The target is an Hsp20/alpha crystallin family protein from Actinomycetes, possibly a single domain of it: MPAADVSETDAAYIVEIELPGVHREDVDVELDGNELVVTGEVKEKKREGLLRRRTRRVGNFEYRVTLPGDFRPDDVEASLAHGVLTIQVPKAQTTKHSKIEVSESSSK

The starting design is a 75-residue minibinder: SPRPLIYLHNPDLPPADDEALRRLAKKQARGEELSDADWEELFRLLRKHPDDGQAQRLARRLMRDRARRRARAAA

The predicted pose of the binder on its target:
Amino acid sequence: MPAADVSETDAAYIVEIELPGVHREDVDVELDGNELVVTGEVKEKKREGLLRRRTRRVGNFEYRVTLPGDFRPDDVEASLAHGVLTIQVPKAQTTKHSKIEVSESSSK
Amino acid sequence: SPRPLIYLHNPDLPPADDEALRRLAKKQARGEELSDADWEELFRLLRKHPDDGQAQRLARRLMRDRARRRARAAA
């Protein structure tokens, strides 16, 4: 699973996902009910020399974040910059105080 | 209901083309049918930017949604 943070303002949920080495054209963001679904691929870098140790994750990924409240799906905005995917999810109604619990999910 | 696709801002596109794709993606997210003018605009953008994977994926999603609507209306 990539490193990710979920934070909350009165008006929005902010999701930040580290995707080092992932190009914008290789990422999809979708909504599946109350889940934010981020899929994509980390493409293997072409290397000169002998590979002595492989520990970096490459290949396809899927990340799911369950959001705790209602939101406005048509106003969700996303951008990828400096290896971080930022997704702003406007709430359906402004809240004064909220907690967001981020659940770890198993790979499918 | 189809899963909405969230448009990722693309700074490599002309700003007008990026905004047009974002607008079409919002229609997909709202479940709105595209007008004939919207379809013409989408296909123009695909021809102008043949390597834009996000635009291709948006188009495939919109075509699938239209086909499903047509099948339901015919039943």

The site comprises two stretches of the target, R24 to D32 and D74 to L80, with V37, R64 and L85 nearby. Its strands present nonpolar residues such as V27, V29, L31 and A78 amid many acidic side chains. The binder's N-terminal loop lies along them, with P4, I6 and H9 making backbone hydrogen bonds to target L31, V29 and A78, respectively. Arginines from this loop and from helices 1 and 3 form salt bridges around it. Every structure and binding outcome here comes from computation, and none from measurement.

Mutant Y7→V/N10→I has far lower predicted affinity than the starting design. In the original binder loop, Y7 only grazes target A78, while N10 hydrogen-bonds to target R24. Isoleucine cannot make that side-chain bond, but the mutant yields no reliable bound structure, and the two substitutions cannot be judged separately.

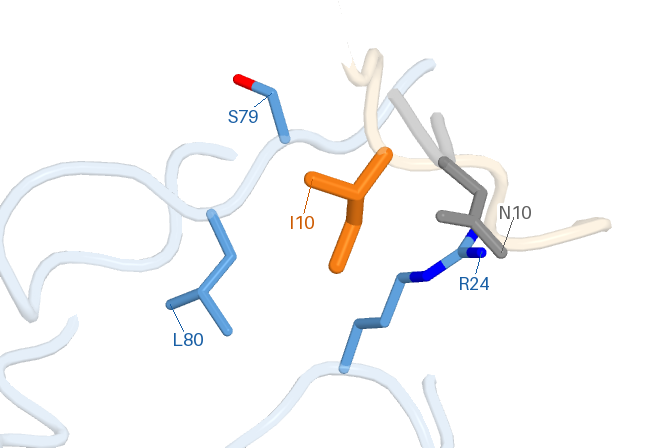
N10→I is shown with target R24, S79 and L80, with the old side chain in gray, the new one in orange and target residues in blue. The close-ups each come from a single predicted structure, whose polar contacts are dashed; the text counts only contacts that most of the models share.

With N10→D/D52→S, the modelled complex stays about as stable as before. Aspartate turns the hydrogen bond to target R24 into a salt bridge, while binder loop position 52 loses its faint contact with that arginine and binder L8 stops packing on target V27. Gains and losses may cancel, and the starting design remains the current lead.

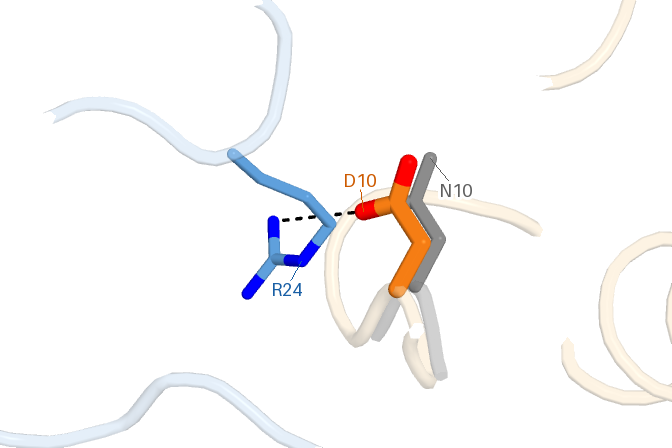
N10→D is shown beside target R24.

L8→F appears inconsequential for predicted binding and is not retained. Binder L8 sits in a largely nonpolar patch formed by target R24, V27, V29, A78 and L85. The larger ring also reaches target S79 and L80, and binder Y7 gains a backbone bond to target A78, but P4 and I6 lose theirs. The extra packing seems to be paid for by poorer backbone pairing.

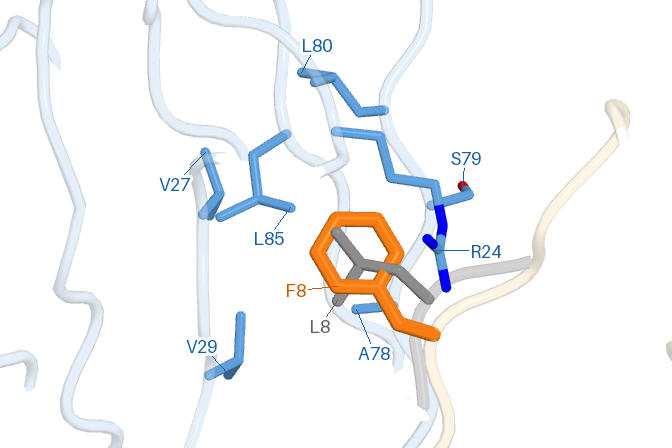
L8→F is shown among target R24, V27, V29, A78, S79, L80 and L85.

Mutant L8→I has higher predicted affinity and becomes the current lead. Isoleucine keeps the contacts with target R24, V27, V29 and A78, exchanging L85 for S79. That small change hardly explains the gain. One plausible reason is that a side chain branched at the β-carbon favors the extended backbone needed to pair with a strand, without adding bulk.

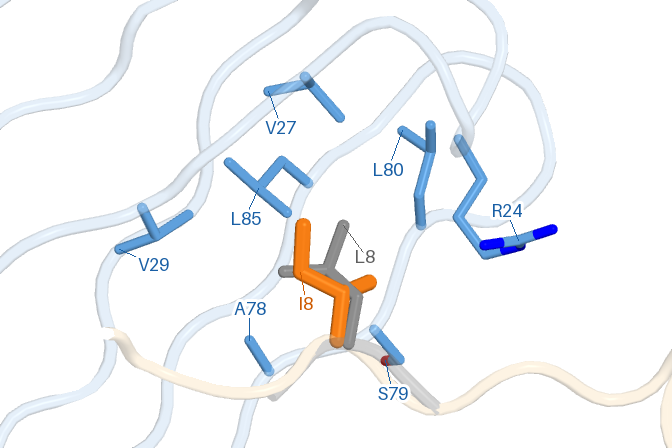
L8→I is shown among target R24, V27, V29, A78, S79, L80 and L85.

Owing to I8→F/D52→N, the modelled complex weakens sharply. Phenylalanine again extends to target L80 and L85, while neutral asparagine removes the salt bridge that binder D52 makes with target R24 in the current lead. Binder R3 also stops packing against target E30. Either substitution could be responsible, and the broader nonpolar contact does not rescue the pair.

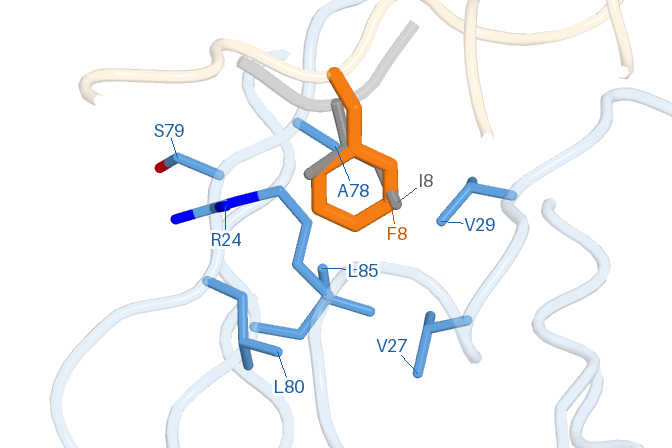
I8→F is shown with target R24, V27, V29, A78, S79, L80 and L85.

N10→W appears detrimental to predicted binding. Tryptophan lies against target R24 and E25 but gives up the asparagine's hydrogen bond, and binder I8 loses its contact with R24. A bulky aromatic group may be a poor match for this charged edge of the site.

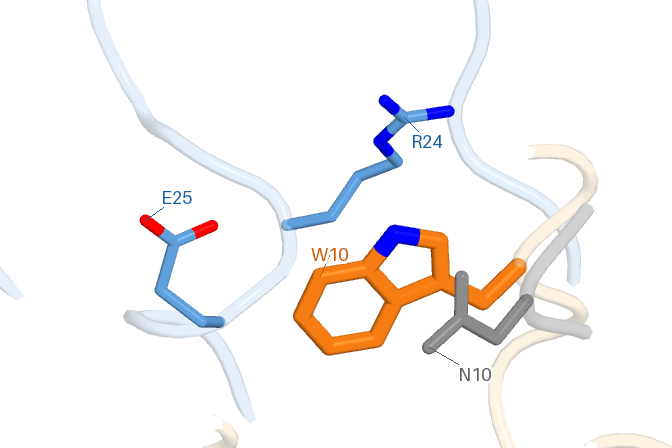
N10→W is shown beside target R24 and E25.

Mutant A29→H has lower predicted affinity than the current lead. In helix 1 of the binder, alanine only brushes target D74, whereas histidine packs against P73 and D74 and hydrogen-bonds to the P73 backbone. These added contacts leave the decline unexplained.

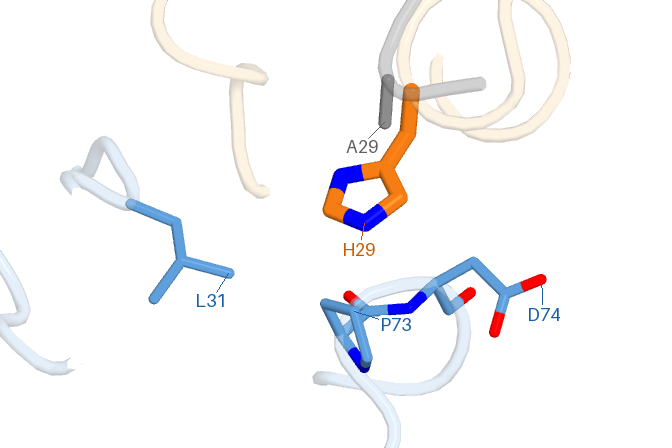
A29→H is shown with target L31, P73 and D74.

With N10→D/G53→F, the modelled complex weakens. Aspartate again forms a salt bridge with target R24, and phenylalanine in binder helix 3 packs on target E25, which glycine scarcely reaches. However, binder R3 and I8 lose packing on target E30 and V27, respectively. Since N10→D was tolerated in another pairing, suspicion falls on the bulky ring, though it is not tested alone.

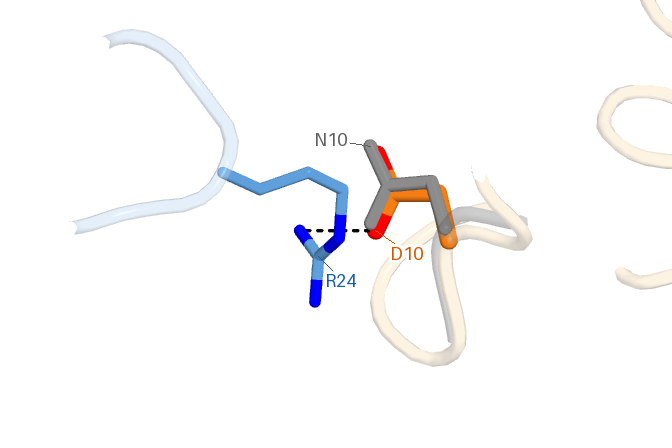
N10→D is shown next to target R24.

R3→A/I6→A appears highly detrimental to predicted binding. Truncating binder R3 removes salt bridges to target E30 and D32. Alanine at position 6 keeps the backbone bond to target V29 and still touches V76, but no longer reaches L31. The loop thus loses both charge pairing and nonpolar packing, and their shares of the penalty are unknown.

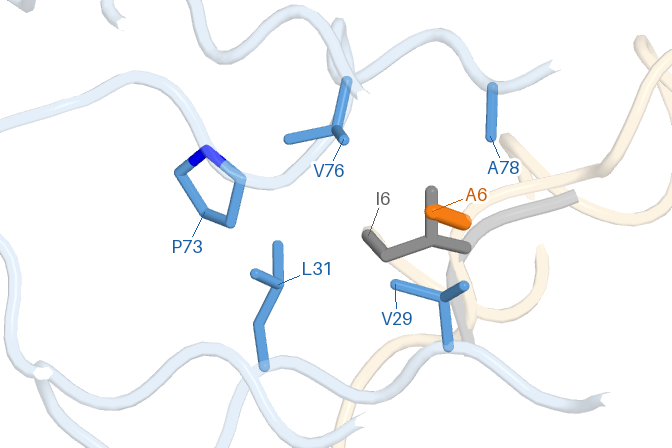
I6→A is shown with target V29, L31, P73, V76 and A78.

Mutant R57→E has far lower predicted affinity. From binder helix 3, R57 forms a salt bridge with target D28 and hydrogen bonds to the backbone of target E25 and V27. Glutamate keeps no lasting contact. It cannot donate those bonds and brings negative charge to an acidic surface, which probably accounts for the loss.

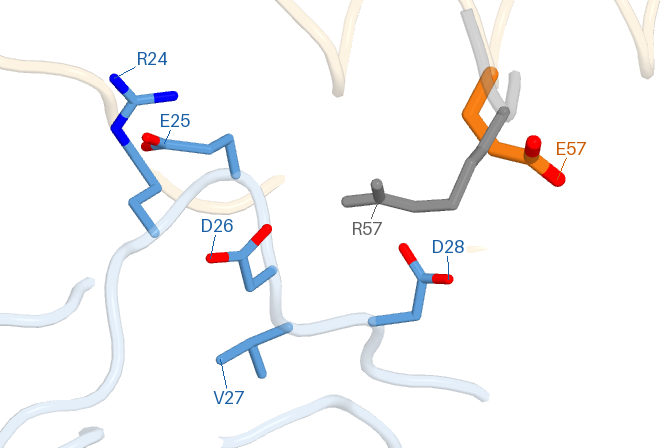
R57→E is shown with target R24, E25, D26, V27 and D28.

Owing to I6→F/K26→R, the modelled complex weakens. Phenylalanine preserves the contacts of binder I6 and adds target E30, L36 and P73. In binder helix 1, arginine replaces a glancing lysine contact with a salt bridge to target D75 and a hydrogen bond to the D74 backbone. Apart from binder R3 losing its packing on target E30, the contacts offer little explanation.

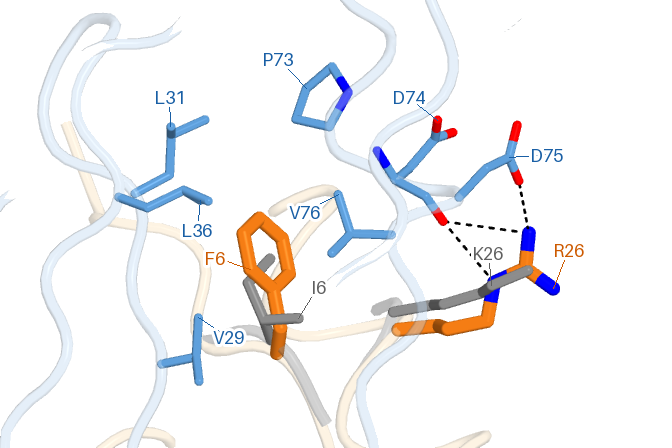
I6→F and K26→R are shown with target V29, L31, L36, P73, D74, D75 and V76.

R3→A/Y7→F appears strongly detrimental to predicted binding. Binder F7 gains a backbone bond to target A78, but the salt bridges from position 3 to target E30 and D32 vanish, as does the backbone bond from binder P4 to target L31. Both mutants containing R3→A fare very poorly, suggesting that the arginine secures this end of the loop, although neither isolates it.

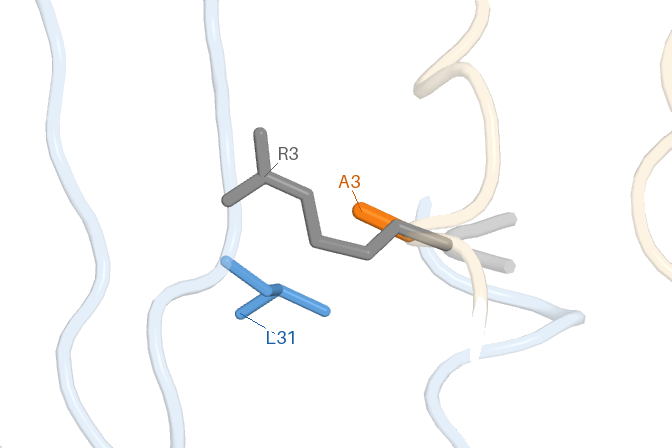
R3→A is shown near target L31, with the old binder laid onto the new pose.

Mutant I6→M has far lower predicted affinity than the current lead. Binder I6 fits against target V29, L31 and V76, whereas the methionine variant cannot be placed on the target with confidence. Methionine is also nonpolar, but it is flexible and unbranched, so hydrophobicity alone seems insufficient here.

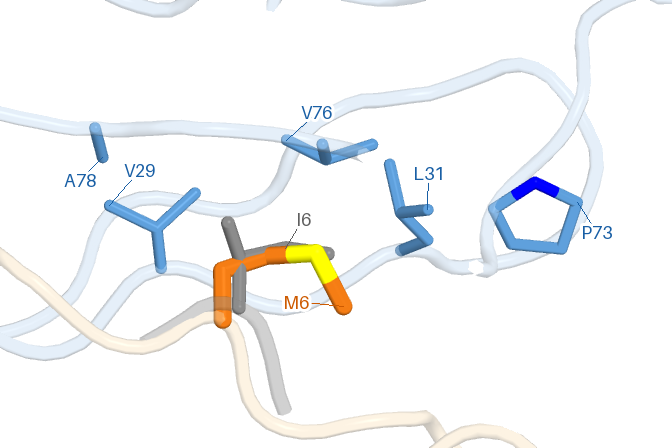
I6→M is shown with target V29, L31, P73, V76 and A78.

Owing to D51→H/D52→N, the modelled complex strengthens, and this mutant becomes the current lead. Binder D51 had no steady contact, and both new loop residues only skim target E25. Binder D52 and N10 lose their polar bonds to target R24, but binder P11 now packs on it and the G53 backbone hydrogen-bonds to target E25. Removing two negative charges may ease the approach to this acidic surface, though the credit belongs to the pair.

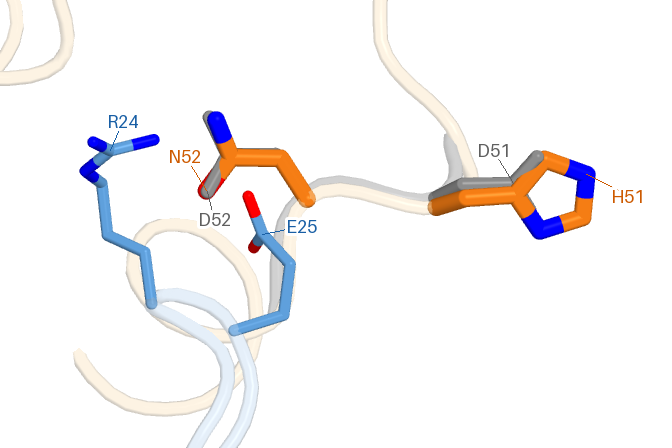
D51→H and D52→N are shown beside target R24 and E25.

I8→F appears severely detrimental to predicted binding. The ring once more reaches target L80 and L85, while binder P4 and I6 lose their backbone bonds to target L31 and V29, as they did with L8→F. The ring may therefore pull the loop out of its pairing. Phenylalanine roughly matched leucine in the starting design, but falls well short of isoleucine here.

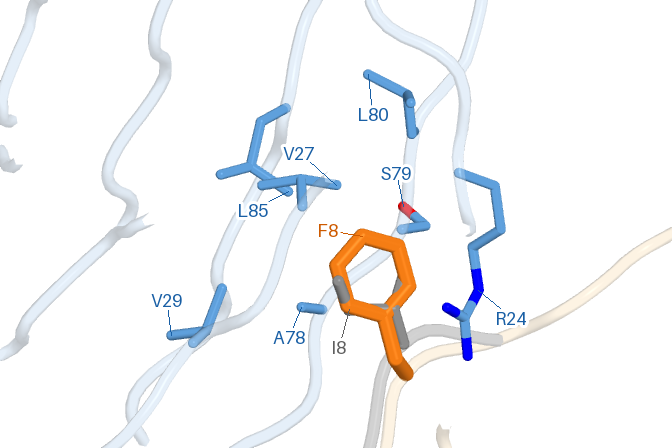
I8→F is shown among target R24, V27, V29, A78, S79, L80 and L85.

Mutant L5→M has higher predicted affinity and is carried forward as the current lead. In the binder loop, leucine packs on target E30, whereas methionine only grazes target D28, V29 and E30. Binder R61 now packs on E30 and adds a salt bridge to D28, and binder I8 reaches target L85. The benefit may be indirect, with the more flexible side chain leaving room for the arginine.

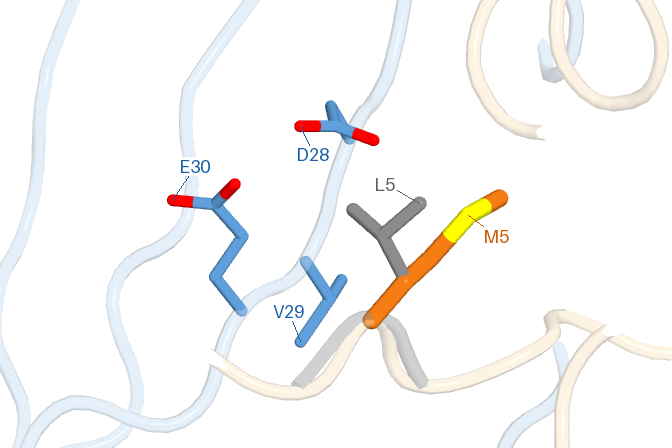
L5→M is shown with target D28, V29 and E30.

With I6→L, the modelled complex weakens greatly. Leucine retains the backbone bond to target V29 and the packing on V29, L31 and V76, and even adds E30, so the contacts do not explain the result. Like alanine, phenylalanine and methionine, however, it lacks isoleucine's β-branch, which may matter for the shape of the loop.

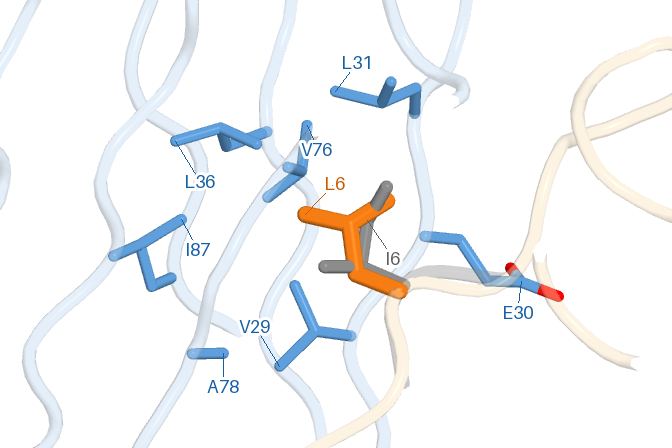
I6→L is shown with target V29, E30, L31, L36, V76, A78 and I87.

R3→K/P11→S appears detrimental to predicted binding. Lysine keeps the salt bridge to target D32 and no longer places a like charge close to target R64, but it loses the bridge to E30. Serine largely gives up the packing of binder P11 on target R24. Arginine's broad charged group may span two carboxylates better than lysine does, although either loop substitution could contribute.

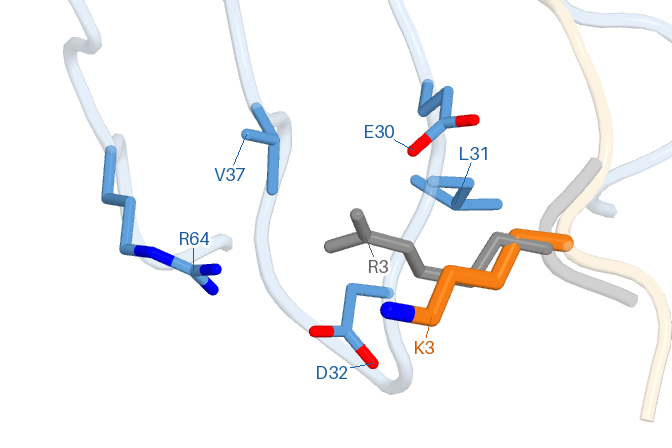
R3→K is shown with target E30, L31, D32, V37 and R64.

The best design overall carries L5→M/L8→I/D51→H/D52→N. It has a confidently modelled interface and is predicted to bind far better than the starting design.

Its sequence is: SPRPMIYIHNPDLPPADDEALRRLAKKQARGEELSDADWEELFRLLRKHPHNGQAQRLARRLMRDRARRRARAAA

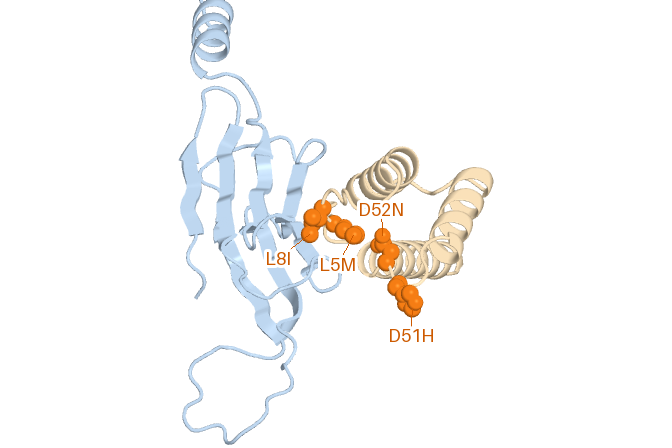
The final complex is shown with the target in pale blue, the binder in pale orange and the side chains that differ from the start as orange spheres.

For this target, the predictions favor an extended binder loop whose backbone pairs with target L31, V29 and A78 through positions 4, 6 and 9. They favor isoleucine at position 6, against target V29, L31 and V76, and again at position 8, against target V27, V29 and A78. Between the two, methionine is preferred to leucine at position 5. Around this core, the favored design sets arginines against the target's acids: binder R3 with E30 and D32, R57 with D28, and R61 with D28 and E30. Of these, only R57 is tested alone. Binder R22, K26 and R30 pair with target E77, D75 and D74 on the other flank, while N10, P11 and D12 surround target R24.

The predictions argue against replacing either isoleucine, even with a similar nonpolar residue, and against acidic side chains near target E25 and D28, where histidine and asparagine at binder positions 51 and 52 outperform two aspartates. They also discourage tryptophan at binder position 10 and histidine at 29. Larger side chains repeatedly add contacts without improving predicted affinity, so fit and charge complementarity appear to be better guides than the amount of surface touched.